Substitutions in a nanobody against a bacterial DUF2442 domain-containing protein

The target, a bacterial DUF2442 domain-containing protein or one domain of it: MRIAELHPQPDWVLSIVSEDGRVGRFDVTPYLEYEAFEELRDHGEFIKVINGGYFVEWECGADLSADTIEAQWKVVGKAEQQNTV

The starting nanobody (VHH): QVQLVESGGGLVQAGGSLRLSCAASERLSKFGALGWFRQAPGKEREFVAAIKWFSGRTDYADSVKGRFTISRDNNKNTISLQMNSLKPEDTAVYYCAAGLKARLVRSEDYYHHWGQGTQVTVSS

The site on the target combined a helical face (Tyr31, Glu35 to Glu39, Thr68), strand residues (Phe55, Glu57, Gly61, Asp63 to Ser65) and loop residues (Tyr34, Glu59, Cys60). Rich in acidic and aromatic side chains, it was met by the nanobody's CDR2 and CDR3. Residues are numbered sequentially along each chain, not by an antibody scheme.

All structures and effects on binding described here were computed, not measured. Each variant was made from, and compared with, the best design so far, called the working design.

1. L100S replaced a CDR3 leucine that rested against the target's Glu35. Predicted affinity was about the same, and the starting design was kept. Ser100 still touched Glu35, suggesting that this contact did not need a large hydrophobic side chain. The binder's Phe54 and Arg103 gained contacts with target Ala36 and Glu59, respectively, while its Lys101 lost some contact with Glu35.

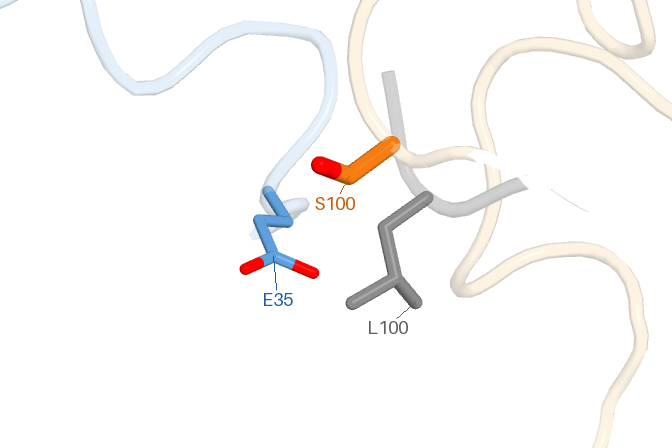
L100S beside target Glu35, with the old side chain in gray, the new one in orange and target residues in blue. Dashes in these pictures mark polar contacts in a single prediction; some don't hold up in repeat predictions, and the text doesn't count them.

2. S55V changed a CDR2 serine that hydrogen-bonded to the target's Asp63 and lay against Asp63 and Leu64. Predicted affinity was far lower, and no reliable binding arrangement emerged. Valine has no hydroxyl to offer the carboxylate, and its branched side chain may have crowded the spot.

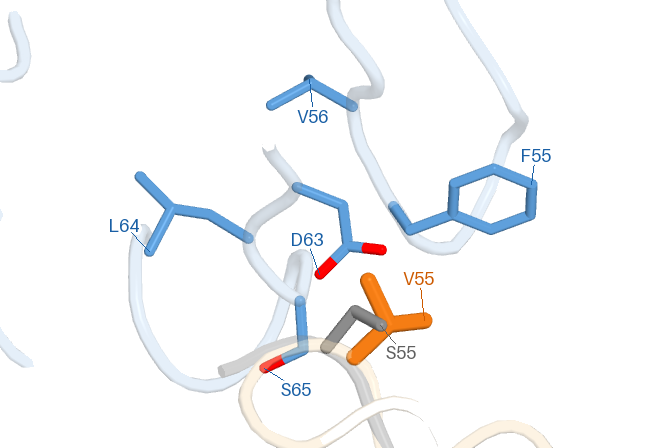
S55V with target Phe55, Val56, Asp63, Leu64 and Ser65.

3. S55F put an aromatic ring in place of the same serine, next to target Asp63 and Leu64. The result was a much lower predicted affinity and an uncertain placement of the nanobody. Phenylalanine probably shared valine's drawbacks, adding bulk while removing the hydrogen bond.

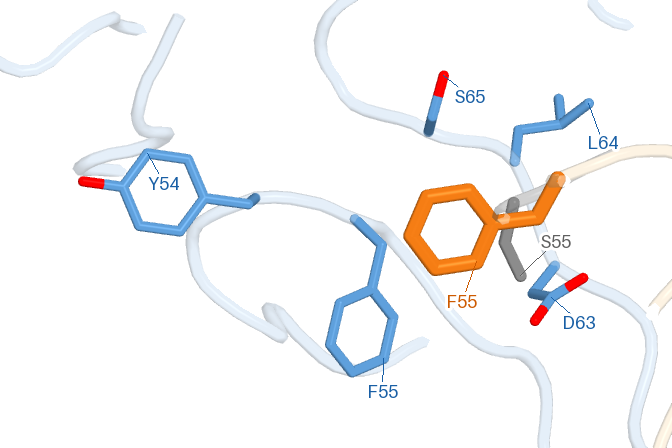
S55F with target Tyr54, Phe55, Asp63, Leu64 and Ser65.

4. S55Y exchanged that serine, the partner of target Asp63, for a larger residue that also bears a hydroxyl. Predicted affinity again fell steeply, and the complex could not be modelled with confidence. Tyrosine holds its hydroxyl far from the backbone, so the position seemed to need small size as well as a hydrogen-bond donor.

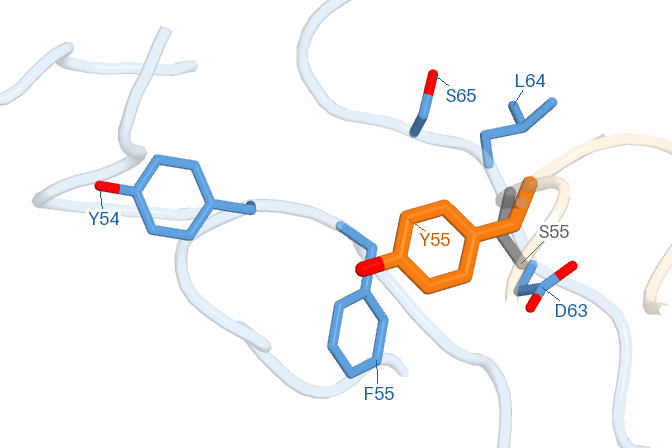
S55Y with target Tyr54, Phe55, Asp63, Leu64 and Ser65.

5. H112D altered a CDR3 histidine that had no persistent contact with the target. Predicted affinity was higher, and this variant became the working design. Asp112 made no lasting contact either, so the contacts did not explain the gain. An effect on the shape of CDR3 was one possibility.

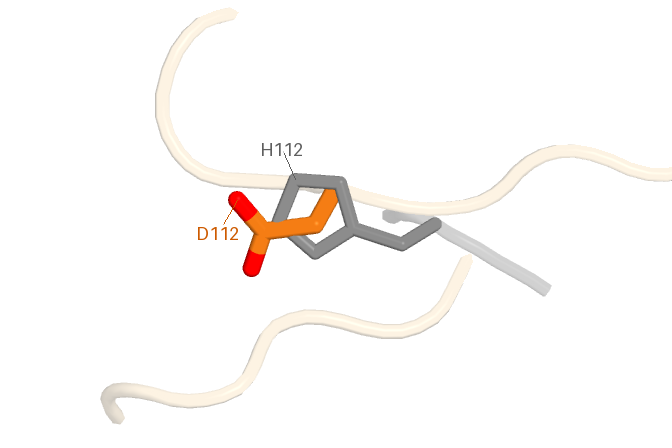
H112D, with no target residue close enough to be drawn.

6. F54G removed the CDR2 ring that nestled among the target's Tyr31, Tyr34 and Phe37. This variant had far lower predicted affinity. The nanobody shifted, and Gly54 and Ser55 made backbone hydrogen bonds to target Asp63. Among other changes, the binder's Lys52 lost its salt bridge to target Glu57, and its Arg57 left target Phe55. The ring had probably both buried hydrophobic surface and held CDR2 in register.

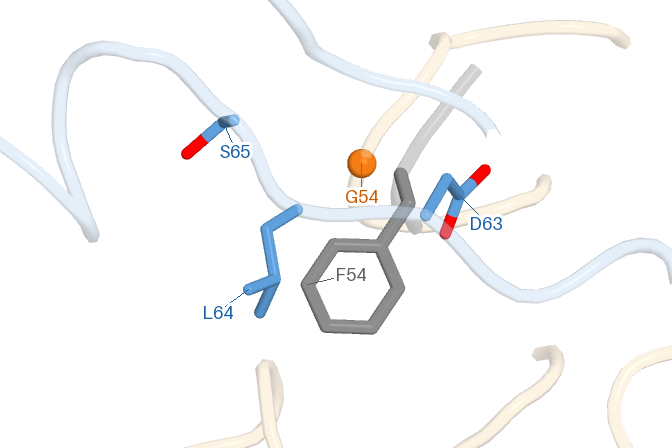
F54G with target Asp63, Leu64 and Ser65, the old binder laid onto the new pose.

7. S29E/L100S/V105S changed Ser29 in CDR1, which grazed target Tyr34, and two CDR3 residues: Leu100, beside target Glu35, and Val105, which had no regular partner. Together they lowered predicted affinity. Glu29 settled against Tyr34, Ser100 hydrogen-bonded to Glu35 and the binder's Ala102 reached target Gly61, but its Lys101 lost the salt bridge to target Glu38. That loss may have outweighed the new contacts, though this variant alone could not show which substitution was responsible.

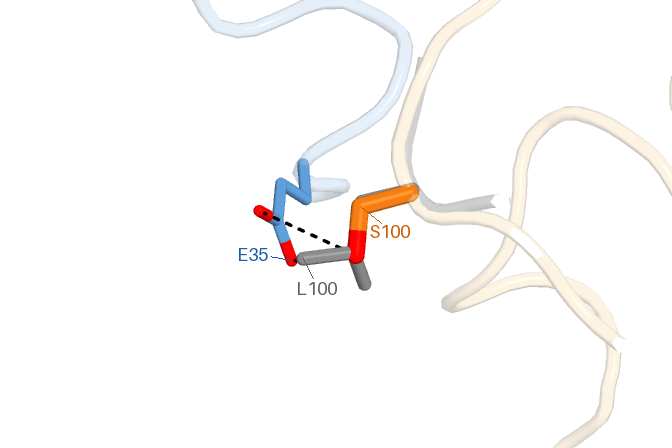
L100S, one of the three substitutions, with target Glu35.

8. K52Q/R57Y/L100K replaced Leu100, next to target Glu35, and two basic CDR2 residues that each formed salt bridges with target Glu57 and Asp63. Lys52 had also hydrogen-bonded to the backbone of target Gly61, and Arg57 had leaned on target Phe55. Predicted affinity dropped sharply, with no dependable model of the complex. Removing both positive charges from this acidic patch was a likely cause, although the substitutions were not separated.

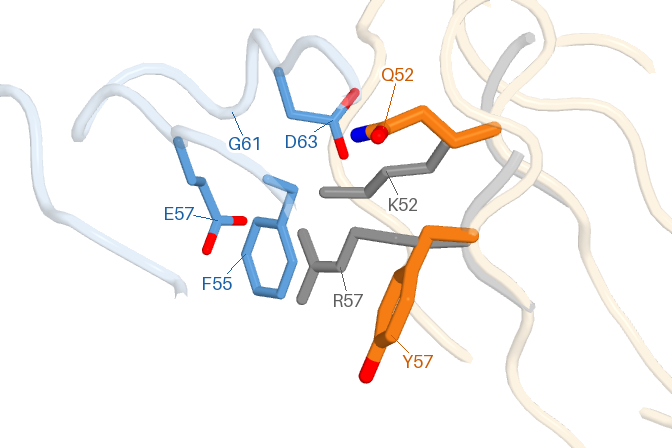
K52Q and R57Y with target Phe55, Glu57, Gly61 and Asp63, the variant laid onto the earlier design's pose.

9. F54H/S55M/R103M altered the ring among the target's aromatic residues, the serine bonded to target Asp63, and Arg103 in CDR3. In the working design, that arginine hydrogen-bonded to the backbone of target Glu59 and touched Cys60. Predicted affinity was much lower, and the binding mode was unresolved. Histidine is more polar than phenylalanine, and methionine cannot supply either lost hydrogen bond, so any of the three could have contributed.

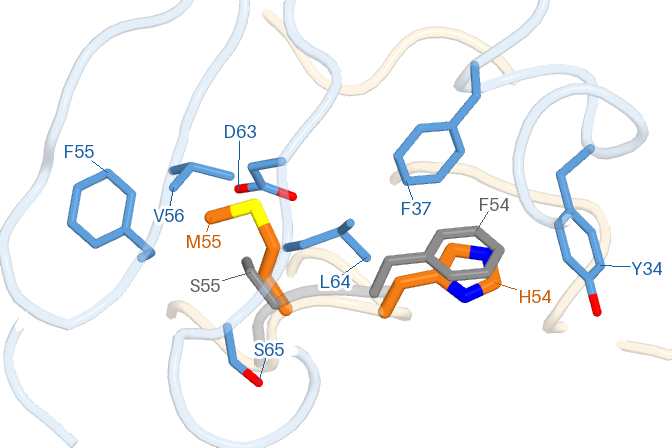
F54H and S55M with target Tyr34, Phe37, Phe55, Val56, Asp63, Leu64 and Ser65, the variant laid onto the earlier design's pose.

10. S29E/L100S/L104F changed Ser29 and Leu100, near target Tyr34 and Glu35, along with Leu104, a CDR3 residue without a stable target contact. Predicted affinity hardly moved, and the working design stayed as it was. Glu29 only brushed Tyr34, Ser100 remained against Glu35, and Phe104 found no partner. Since S29E and L100S were tolerated here, suspicion for the loss in variant 7 turned toward V105S.

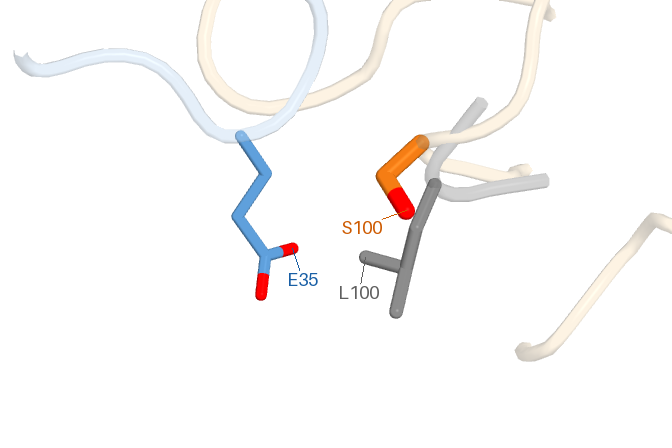
L100S, one of the three substitutions, next to target Glu35.

11. F54T placed a small, branched, polar residue where the binder's ring had met target Tyr31, Tyr34 and Phe37. A large fall in predicted affinity followed, and the nanobody had no well-defined position. Like glycine, threonine was presumably unable to fill the space among those aromatic side chains.

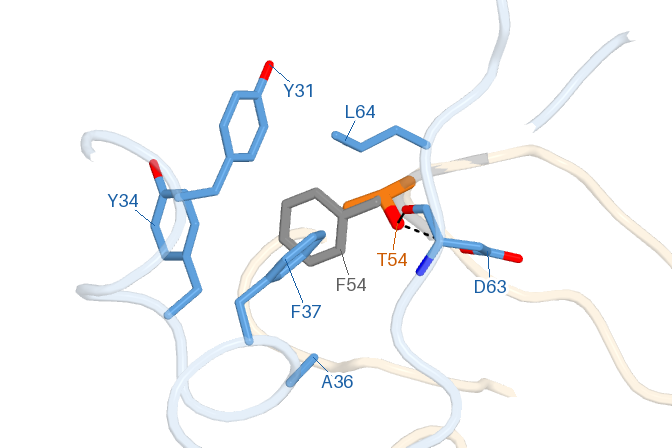
F54T with target Tyr31, Tyr34, Ala36, Phe37, Asp63 and Leu64.

12. S29A/R57K/R103I replaced Ser29, at the edge of target Tyr34; Arg57, which engaged target Phe55, Glu57 and Asp63; and Arg103, which met target Glu59 and Cys60. Predicted affinity was far lower, and no convincing complex was obtained. Lysine kept the charge at position 57 but lacked arginine's flat guanidinium group, which can bridge carboxylates and lie against a ring. The loss of Arg103's hydrogen bond could equally have mattered.

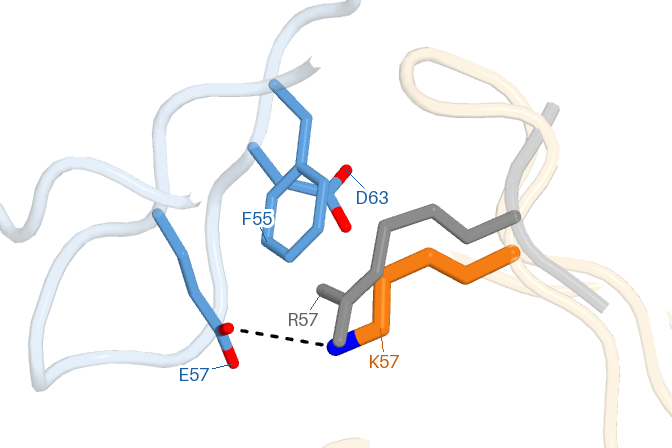
R57K with target Phe55, Glu57 and Asp63.

13. G32D/S55F/R57Y changed a CDR1 glycine that skimmed target Ala36, plus Ser55 and Arg57, both partners of target Asp63. The combination gave much lower predicted affinity and no trustworthy placement. S55F had been enough to do this in variant 3, so little could be learned about the other two substitutions.

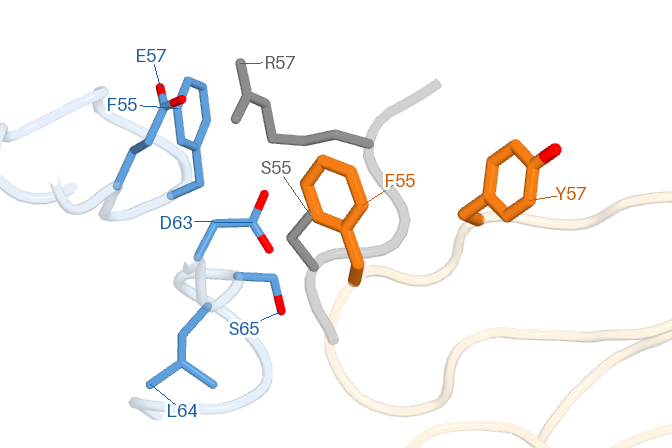
S55F and R57Y with target Phe55, Glu57, Asp63, Leu64 and Ser65.

14. K30I/R57P/L100A replaced Lys30 in CDR1, which lightly touched target Glu35, Leu100, which rested on it, and Arg57, with its salt bridges to target Glu57 and Asp63. Predicted affinity decreased greatly, leaving the bound arrangement uncertain. Proline cannot form those salt bridges and restricts the backbone, which made R57P a plausible but unproven cause.

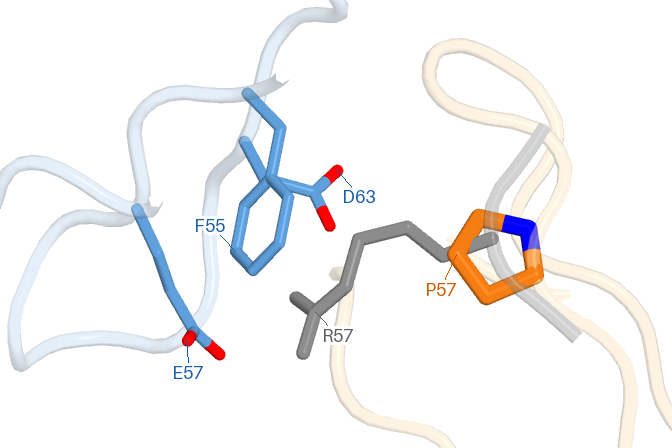
R57P with target Phe55, Glu57 and Asp63.

15. L100S/L104F/Y110E changed three CDR3 residues, of which only Leu100 had a consistent target contact, with Glu35. Predicted affinity rose, and all three were carried into the working design alongside H112D. Ser100 kept the Glu35 contact, while Phe104 and Glu110 formed no lasting ones, leaving the gain unexplained by contacts. Comparison with variant 10 pointed toward Y110E, but that variant also contained S29E, so the credit could not be assigned.

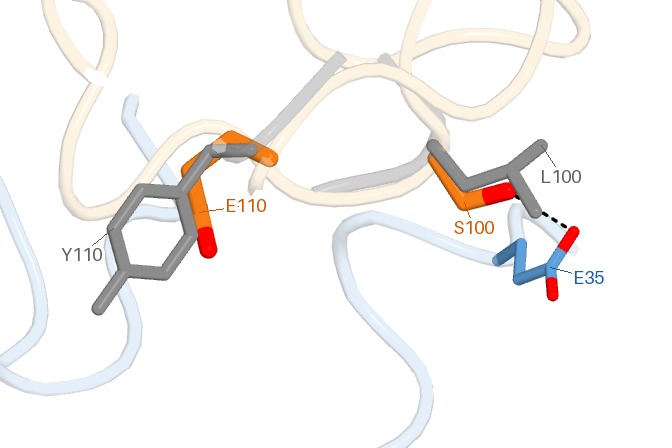
L100S and Y110E, with target Glu35.

16. S29E/V105S/D109S altered Ser29, in marginal contact with target Tyr34, and the CDR3 residues Val105 and Asp109, neither of which regularly met the target. Predicted affinity was far lower. Glu29 lay against Tyr34 and the binder's Ala102 reached target Gly61, while Ser100 lost touch with target Glu35. Ser105 and Ser109 gained no partners. These modest changes hardly accounted for so large a drop, though they hinted at a rearranged CDR3.

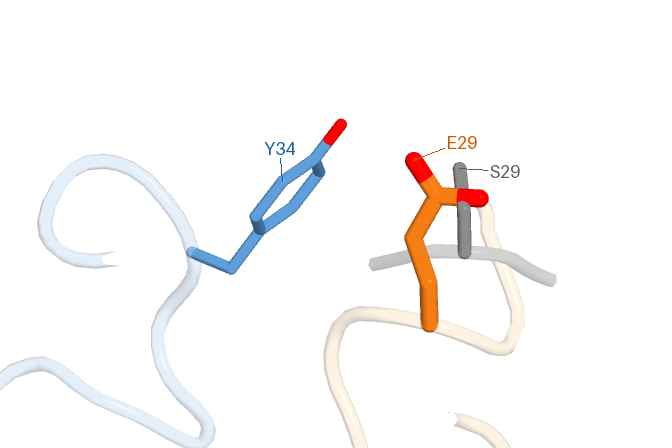
S29E with target Tyr34.

17. V105S changed only the CDR3 valine, which had no sustained contact with the target. Predicted affinity was lower. Ser105 made no such contact either, so any explanation was indirect: valine may have supported the loop through hydrophobic packing within the nanobody. The result suggested that V105S had contributed to the losses in variants 7 and 16.

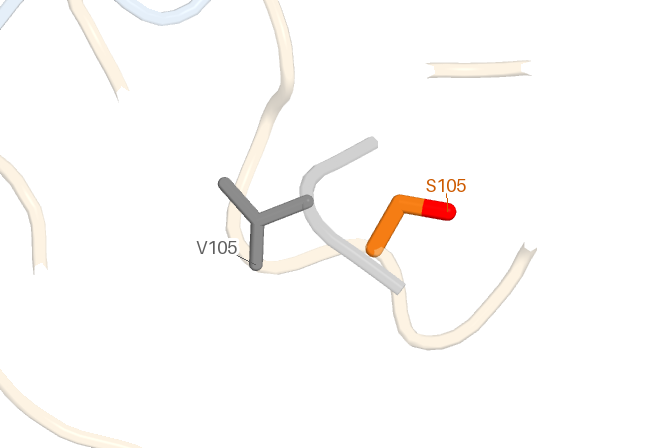
V105S, with no target residue near enough to be drawn.

The best design was variant 15, which carried L100S/L104F/Y110E/H112D and had far higher predicted affinity than the start, with a confidently modelled interface.

Its sequence: QVQLVESGGGLVQAGGSLRLSCAASERLSKFGALGWFRQAPGKEREFVAAIKWFSGRTDYADSVKGRFTISRDNNKNTISLQMNSLKPEDTAVYYCAAGSKARFVRSEDEYDHWGQGTQVTVSS

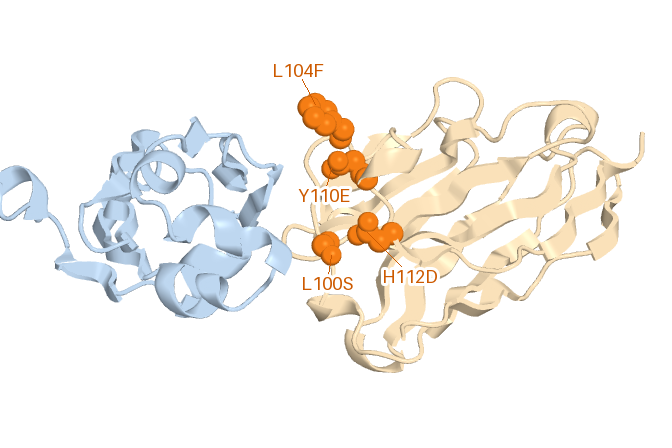
The whole final complex, with the target in pale blue, the binder in pale orange and the side chains that differ from the start as orange spheres.

Against this target, the predictions favored a binder anchored by CDR2. The clearest needs were a large hydrophobic ring at position 54, where phenylalanine met target Tyr31, Tyr34, Ala36 and Phe37, and a small hydrogen-bond donor at 55, where serine met target Asp63. Lys52 and Arg57 supplied positive charge for target Glu57 and Asp63. In CDR3, Lys101 paired with target Glu38 and the Glu35 backbone, and Arg103 with the target's Glu59 backbone and Cys60. These basic residues appeared worth keeping, although none was changed on its own.

The predictions disfavored glycine or threonine at binder position 54, bulkier or nonpolar residues at 55, and serine in place of Val105, while position 100 accepted either leucine or serine. Both gains in predicted affinity came from CDR3 variants that left the core contacts in place and added an acidic residue, at 112 or 110, outside the interface. Even against this acidic site, the predictions thus favored positive charge at specific contacts rather than a more positive binder overall.